The target is a DsrE/DsrF-like family protein.

Target sequence: MMGKLFVVATYGADDPNRATLAFLAAKAAKENGDDVELFLMNDAVLLAREGVAKNIQGVGLAPFPELLEILQILEVPILICKPCAEARGMTEEDLVEGAEMSGMYDLAEKAVESSVLSI

Starting minibinder sequence: MRRALGQLRRATRIFAKYGYDLRPLDEARRRFLRLRDAGSRDAAAYEEVERLIREAAFGFLRDSRREKERQGLSDFPPLVFPRRR

In silico complex, binder last:
């Protein structure tokens, strides 16, 4: 049975391993044939800022930039907490392809309808 | 047009980096070039190009997963196992 996984990421450059693991979980779920969306909040919002991914490298993990590119090819939606992004000086023009601003009502709606993995 | 081009370039770069055959992208590339050369603004046609790229990517990732499994375990690094010759 195809499932629906909603991955909520809260770490960015402050914990490169957790940032990478959240995206790896999304990739794995997509490869398994499930519907997958990522929601980035807190410091994780910066992972969707143009030019930031190249600076993310976890210990013992695959390079984050290529992981992001694979998810972009697969068109996994990347949703960003807008207040979190604005607090960090981000605008919609700063977002990588495939990312869009969202909010807590969308988070809640999707979380209620999905299996949720928070990292 | 811009999104389809970006996706085609991205997929081509990733497939080439890991030594995988680019031929699965041939139909998407052919359709993109035809649309571009015609100056087409048909959004649905460009979306179909993007779909073909996604399908090629699923094939690529499936092949990589099989190679990883043949070698004994999952996942950390590389994201994608190079094909053996």
């Amino acid at each position: 049975m195809m499932g629906k996984l909603f991955v909520v990421a809260t770490y960015g450059a402050d914990d490169p391993n957790r940032a990478t693991l959240a995206f790896l979980a999304a990739k794995a779920a997509k490869e398994n044939g499930d519907d997958v969306e990522l929601f980035l909040m807190n410091d994780a919002v910066l992972l969707a800022r143009e030019g930031v991914a190249k600076n993310i490298q976890g210990v013992g993990l695959a390079p984050f930039p290529e992981l992001l590119e694979i998810l972009q090819i697969l068109e996994v939606p990347i949703l960003i907490c807008k207040p979190c992004a604005e607090a960090r000086g981000m605008t919609e023009e700063d977002l990588v392809e495939g990312a869009e601003m969202s909010g807590m009502y969308d988070l809640a709606e999707k979380a209620v309808e999905s299996s949720v993995l928070s990292i | 047009m811009r999104r389809a081009l970006g996706q085609l370039r991205r997929a081509t770069r990733i497939f080439a980096k890991y030594g995988y055959d680019l031929r699965p992208l041939d139909e998407a590339r052919r359709r993109f070039l035809r649309l571009r050369d015609a100056g087409s603004r048909d959004a649905a046609a460009y979306e179909e190009v993007e779909r073909l790229i996604r399908e090629a990517a699923f094939g690529f990732l499936r092949d990589s997963r099989r190679e990883k499994e043949r070698q004994g375990l999952s996942d950390f690094p590389p994201l994608v196992f190079p094909r053996r010759r």

All structures and binding outcomes described here are computed predictions, not measurements.

## Trial 1: Positions 18 and 76

Y18->R/F76->V is computed to be strongly unfavorable relative to the starting design, our first reference. The binder's Y18, in helix 1, only grazes target E66, whereas its loop residue F76 rests against target L21, L24 and L61. The model cannot place the variant reliably. Valine may be too short to cover those leucines, although the arginine could also be responsible.

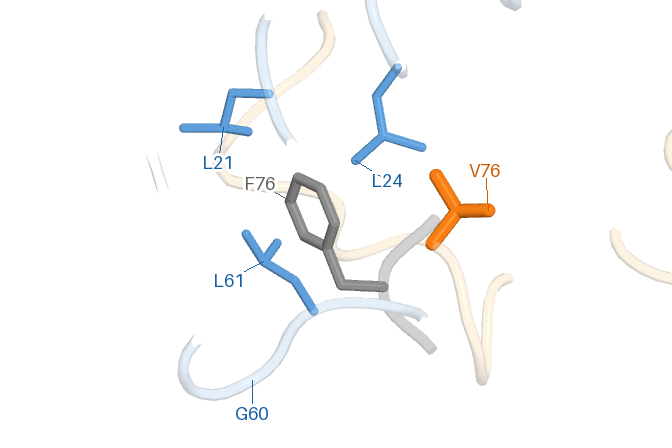
F76->V near target L21, L24, G60 and L61, with the variant overlaid on the earlier pose, the old side chain gray, the new one orange and target residues blue. Only one of the repeated predictions is pictured each time, with dashes for its possible hydrogen bonds; the discussion ignores those that don't recur across predictions.

## Trial 2: Positions 7 and 17

With Q7->R/K17->V, both in helix 1, the design is less likely to bind, by the model. Arginine trades Q7's hydrogen bond to the backbone of target Q72 for salt bridges to target E75 and E97. Valine gives up K17's salt bridge to target E66 and finds no lasting partner. The new charge pairs apparently do not make up for the losses, and the reference stays.

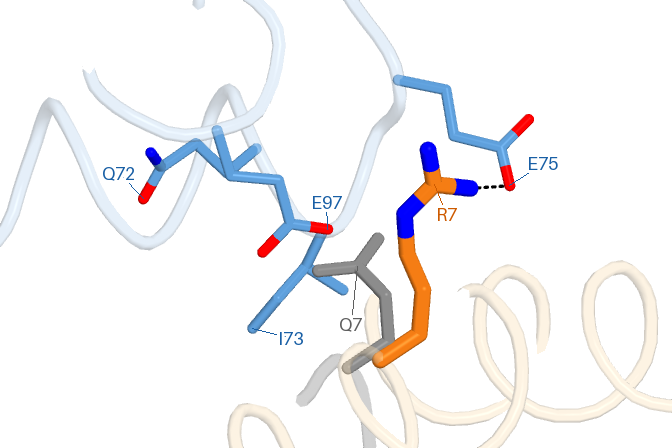
Q7->R with target Q72, I73, E75 and E97.

## Trial 3: Positions 10 and 65

R10->W/R65->Y is computed to be very unfavorable. The binder's R10 lies against target E69, Q72 and I73, hydrogen-bonds to Q72 and forms a salt bridge with E97. Tryptophan keeps the hydrogen bond and some packing but has no charge to offer E97. In helix 3, tyrosine bonds to target E31 where R65 reached target N32. The pose also shifts, making the two effects hard to separate.

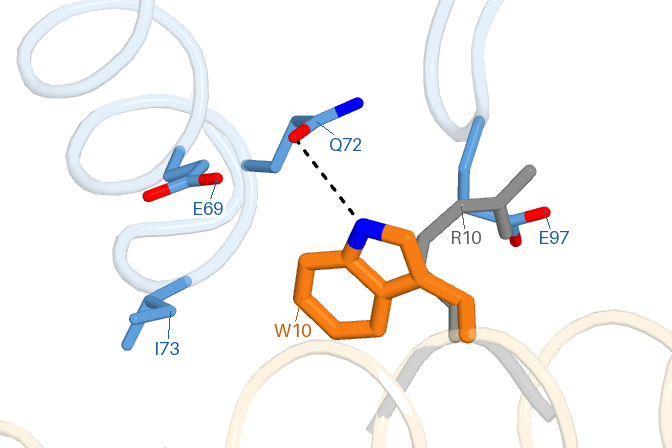
R10->W with target E69, Q72, I73 and E97, the old binder overlaid on the new pose.

## Trial 4: Positions 54 and 77

The model rates R54->F/P77->I as less likely to bind. R54, in helix 3, lies along target L74 and E75 and pairs with the latter's charge. Phenylalanine touches target K30 and L74 but cannot form that salt bridge. In the binder's loop, P77 fits against target G60, L61 and A62, while isoleucine only brushes A62. Either loss could matter more than the added hydrophobicity.

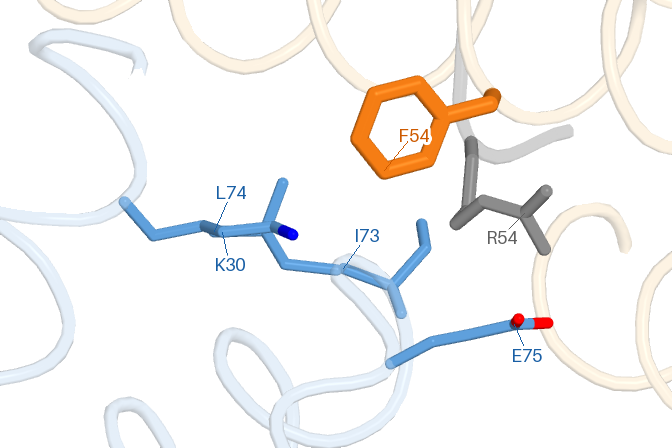
R54->F with target K30, I73, L74 and E75.

## Trial 5: Positions 11 and 76

A11->Y/F76->K makes binding much less likely, by the model, and no dependable pose emerges. The binder's A11, in helix 1, just reaches target I73, and a tyrosine ring may not fit there. Lysine at 76 would bring a charge to the target's leucine patch. Both replacements of F76 are consistent with a need for a large nonpolar group, though neither is tested alone.

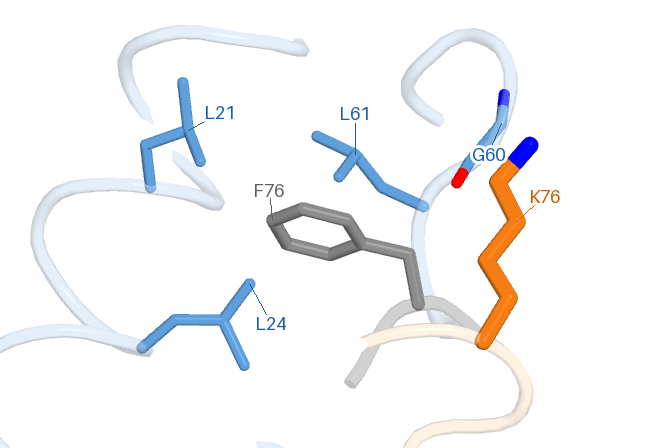
F76->K near target L21, L24, G60 and L61, with the variant overlaid on the earlier pose.

## Trial 6: Positions 10 and 80

The computed effect of R10->P/V80->L is strongly unfavorable. Of R10's many contacts, proline retains only a faint one with target I73. Lacking a backbone amide hydrogen, it may also disturb helix 1. Leucine in the binder's loop sits more firmly on target I70 than V80 does, but this seems small compensation.

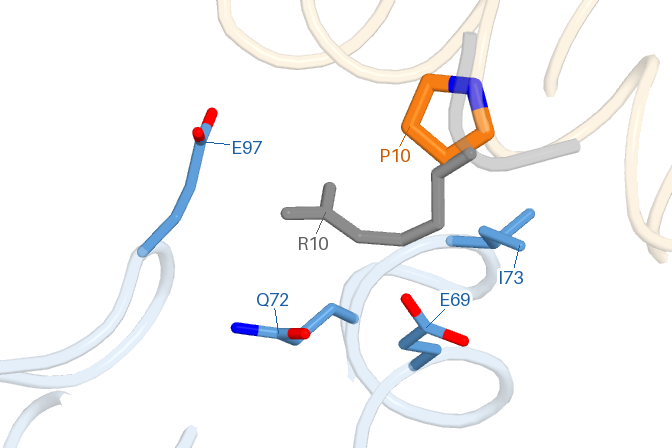
R10->P with target E69, Q72, I73 and E97.

## Trial 7: Positions 18 and 65

Y18->W/R65->H leaves the design far less likely to bind, by the model, with no trustworthy pose. In the reference, binder Y18 skims target E66 and binder R65 hydrogen-bonds to target N32. Tryptophan is bulkier than tyrosine and histidine has less reach than arginine, but such modest contacts do not explain so large a drop.

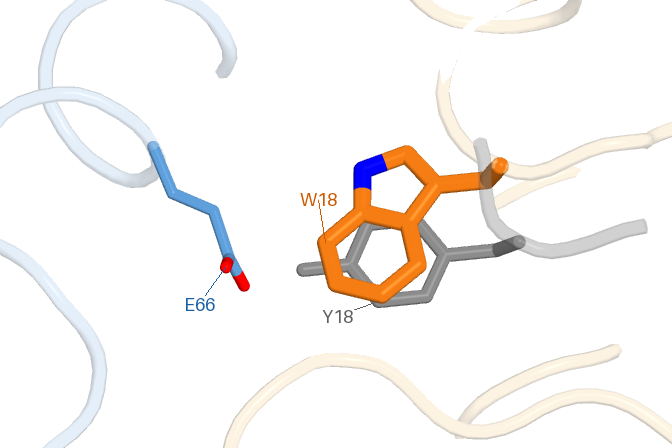
Y18->W beside target E66.

## Trial 8: Positions 53 and 79

I53->M/L79->V is computed to be highly unfavorable. I53, in helix 3, has only marginal contact with target I73, while the binder's loop residue L79 nestles among target K27, A62, E66, L67 and I70. The variant's placement is uncertain. Branching next to the backbone could make valine awkward in this loop, or methionine could alter the packing of the binder's helices.

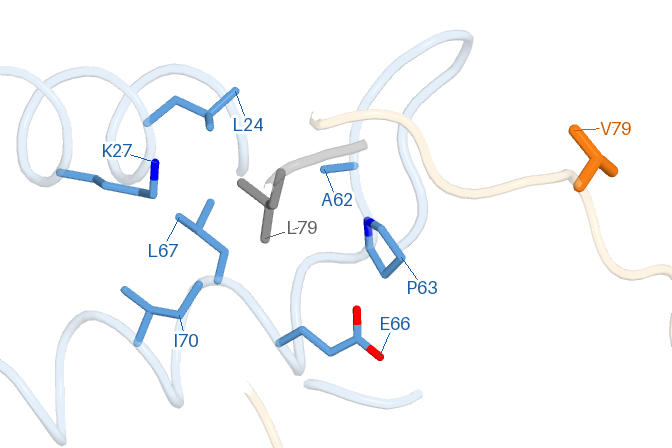
L79->V near target L24, K27, A62, P63, E66, L67 and I70, with the variant overlaid on the earlier pose.

## Trial 9: Positions 10 and 13

For R10->Y/R13->N, the computed outcome is unfavorable. Tyrosine still lies against target Q72 and I73, but offers target E97 a hydrogen bond in place of a salt bridge. Asparagine, short and neutral, loses R13's salt bridge to target E69. Removing two positive charges from helix 1 probably suits this acidic surface poorly, and the starting design remains the reference.

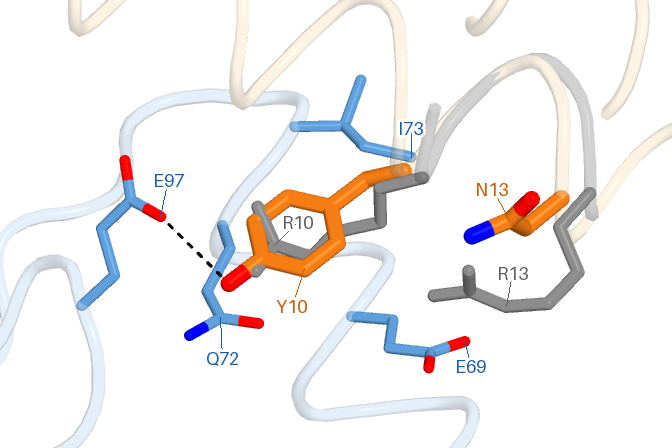
R10->Y/R13->N with target E69, Q72, I73 and E97.

## Trial 10: Positions 3 and 79

R3->H/L79->P is computed to be strongly favorable and becomes the reference. In helix 1, histidine replaces R3's salt bridge to target E75 with hydrogen bonds to E75 and E97, and also leans on E97. Proline abandons L79's broad packing and only grazes target E66, so that packing is evidently dispensable.

Nearby, binder F76 gains a backbone-to-backbone hydrogen bond with target A62 while leaving target L24. Binder P78 settles on A62, and binder Y18 on target E66. Proline may stiffen the loop in a useful shape, which valine would not do. However, the same backbone bond appears in trials 2, 4 and 9 without an overall gain, and histidine may share the credit.

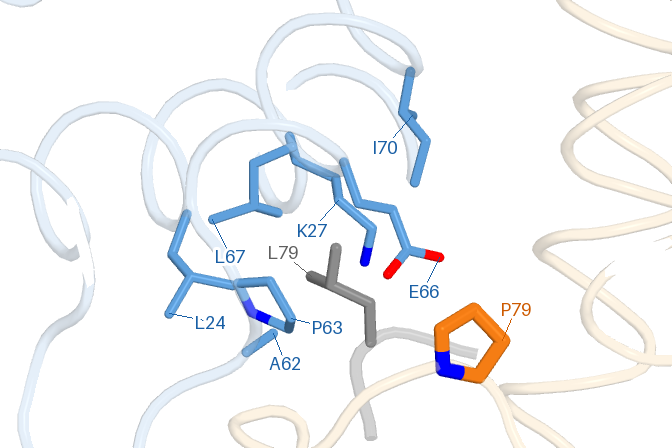
L79->P with target L24, K27, A62, P63, E66, L67 and I70.

## Trial 11: Positions 50 and 57

Against the new reference, E50->A/A57->S is less likely to bind, by the model. Both edits lie in helix 3. Alanine removes a negative charge close to target E75, which ought to ease repulsion. Serine, however, puts a polar group where A57 lightly touches the nonpolar target residues I73 and L74. Binder F76 also loses its backbone bond to target A62. These costs may outweigh the relief.

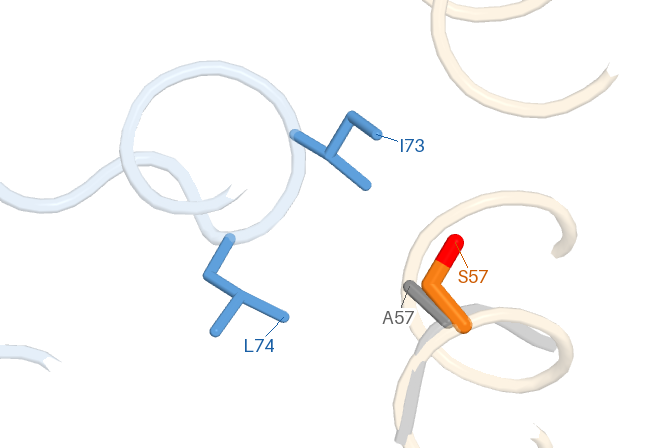
A57->S with target I73 and L74.

## Trial 12: Positions 10 and 65

By the model, R10->H/R65->D is much less likely to bind, and its pose is unresolved. Histidine is shorter than R10 and mostly neutral, a poor substitute in the salt bridge with target E97. Aspartate would probably fall short of target N32 and bring a negative charge near target E31. Every replacement of either arginine has come with a loss, though always alongside another edit.

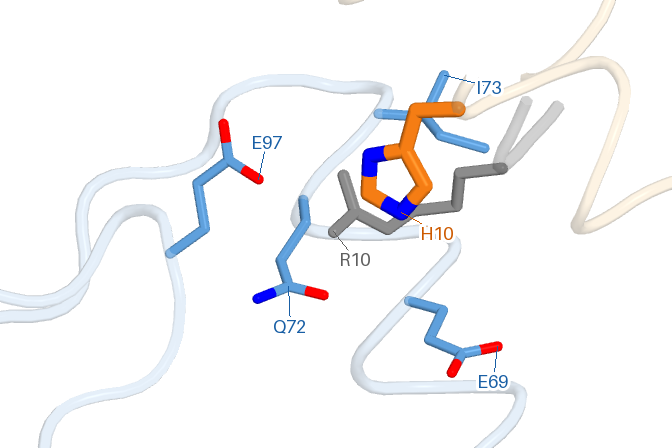
R10->H with target E69, Q72, I73 and E97.

## Trial 13: Positions 11 and 54

A11->Y/R54->I is computed to be markedly unfavorable, with no reliable placement on the target. Isoleucine, like phenylalanine in trial 4, cannot reproduce R54's salt bridge to target E75. Tyrosine again replaces a small residue facing target I73. Both designs carrying it lose a dependable pose, which suggests crowding without proving it.

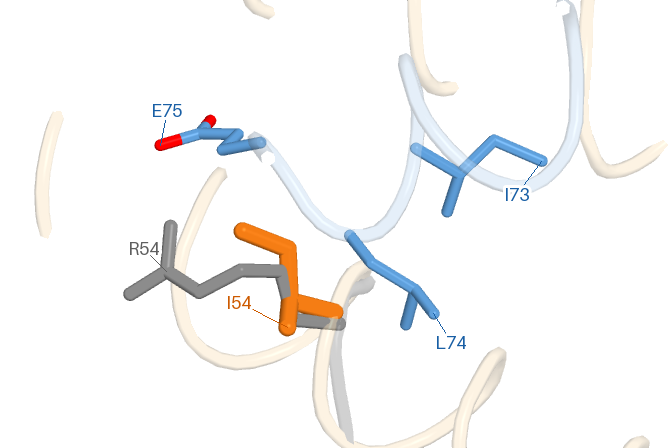
R54->I near target I73, L74 and E75, with the variant overlaid on the earlier pose.

## Trial 14: Positions 7 and 14

Q7->Y/I14->W sharply lowers the modelled likelihood of binding. Q7 hydrogen-bonds to the backbone of target Q72 and I73, and tyrosine keeps only the I73 bond while lying against I73 and E75. Tryptophan extends I14's contact with target E69 to I70 and I73. Meanwhile, binder R10 loses its packing on E69, and binder R13 its salt bridge there. The large rings may gain surface at the expense of their neighbors in helix 1.

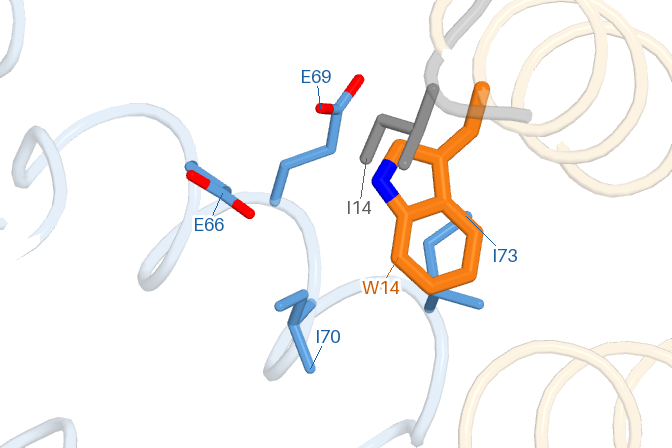
I14->W with target E66, E69, I70 and I73.

## Trial 15: Positions 50 and 58

With E50->R/F58->L, the design is more likely to bind, by the model, and takes over as the reference. Arginine turns a like-charge encounter with target E75 into a salt bridge and packs against it too. Leucine, also in helix 3, keeps F58's contact with target L74 but lets go of target K30. Binder R10 adds a salt bridge to target E69, while binder H3 loses its bond to E75. Charge reversal is the likeliest explanation, since it supplies an attraction that alanine could not, but leucine may contribute.

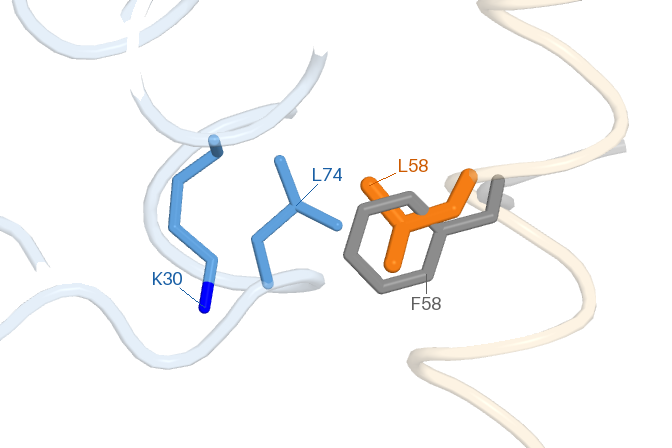
F58->L with target K30 and L74.

## Trial 16: Positions 14 and 75

I14->L/D75->E is computed to be roughly neutral, so the reference is kept. Leucine rests on target E66 and I73 where I14 rested on E69, suggesting that either medium-sized aliphatic side chain can serve. The binder's loop residue D75 barely reaches target L24, and glutamate makes no persistent contact, so little appears to be at stake there.

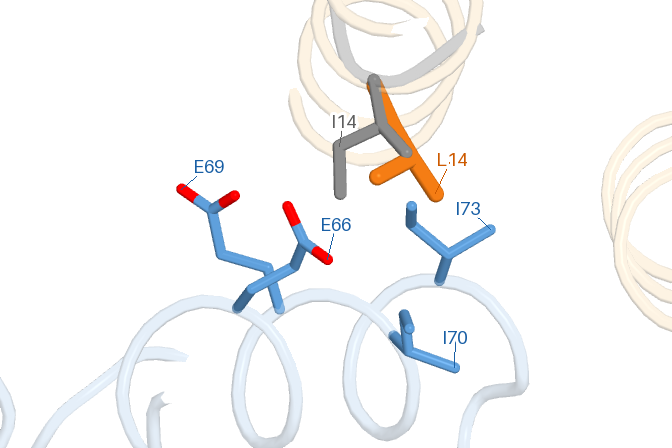
I14->L with target E66, E69, I70 and I73.

## Trial 17: Positions 57 and 78

The model finds A57->P/P78->S strongly unfavorable. Proline at 57 presses on target I73 more closely than alanine, but risks kinking helix 3. Serine loosens P78's contact with target A62 and probably makes the binder's loop more flexible. Binder R10 also loses its hydrogen bond to target Q72. Neither edit is kept.

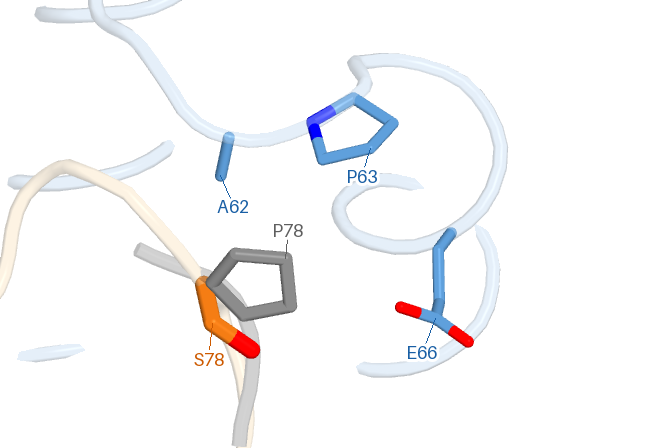
P78->S with target A62, P63 and E66.

## The resulting design

The best design overall comes from trial 15 and carries R3->H/E50->R/F58->L/L79->P. It is much more likely to bind than the starting design, by the model, and its interface is predicted with confidence.

Final sequence: MRHALGQLRRATRIFAKYGYDLRPLDEARRRFLRLRDAGSRDAAAYEEVRRLIREAALGFLRDSRREKERQGLSDFPPPVFPRRR

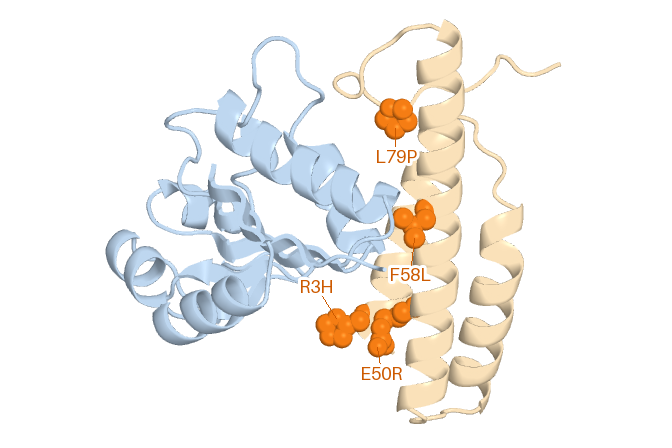
The whole final complex, with the target pale blue, the binder pale orange and side chains that differ from the start shown as orange spheres.

## What the target wants

The predictions favor long, positively charged side chains facing the target's glutamates. Binder R10 pairs with target E69 and E97, R13 with E69, K17 with E66, and both R50 and R54 with E75. Binder Q7 adds a hydrogen bond to the backbone of target I73, Y18 bonds to target E66, and R65 reaches target N32.

Nonpolar contacts appear to need fit more than bulk. The preferred binder has alanine at 11 and 57 near target I73, isoleucine or leucine at 14, L58 on target L74, and L61 against target K27, E31 and I70. In its loop, F76 covers target L21 and L61, and P78 rests on target A62. Proline at 79, together with histidine at 3, accompanies the largest predicted gain.

The predictions argue against removing the arginines at 10 and 54, putting large rings at 11 or 14, placing proline in the helices at 10 or 57, and making 76 small or charged. Since all edits come in pairs, these single-position preferences remain inferences.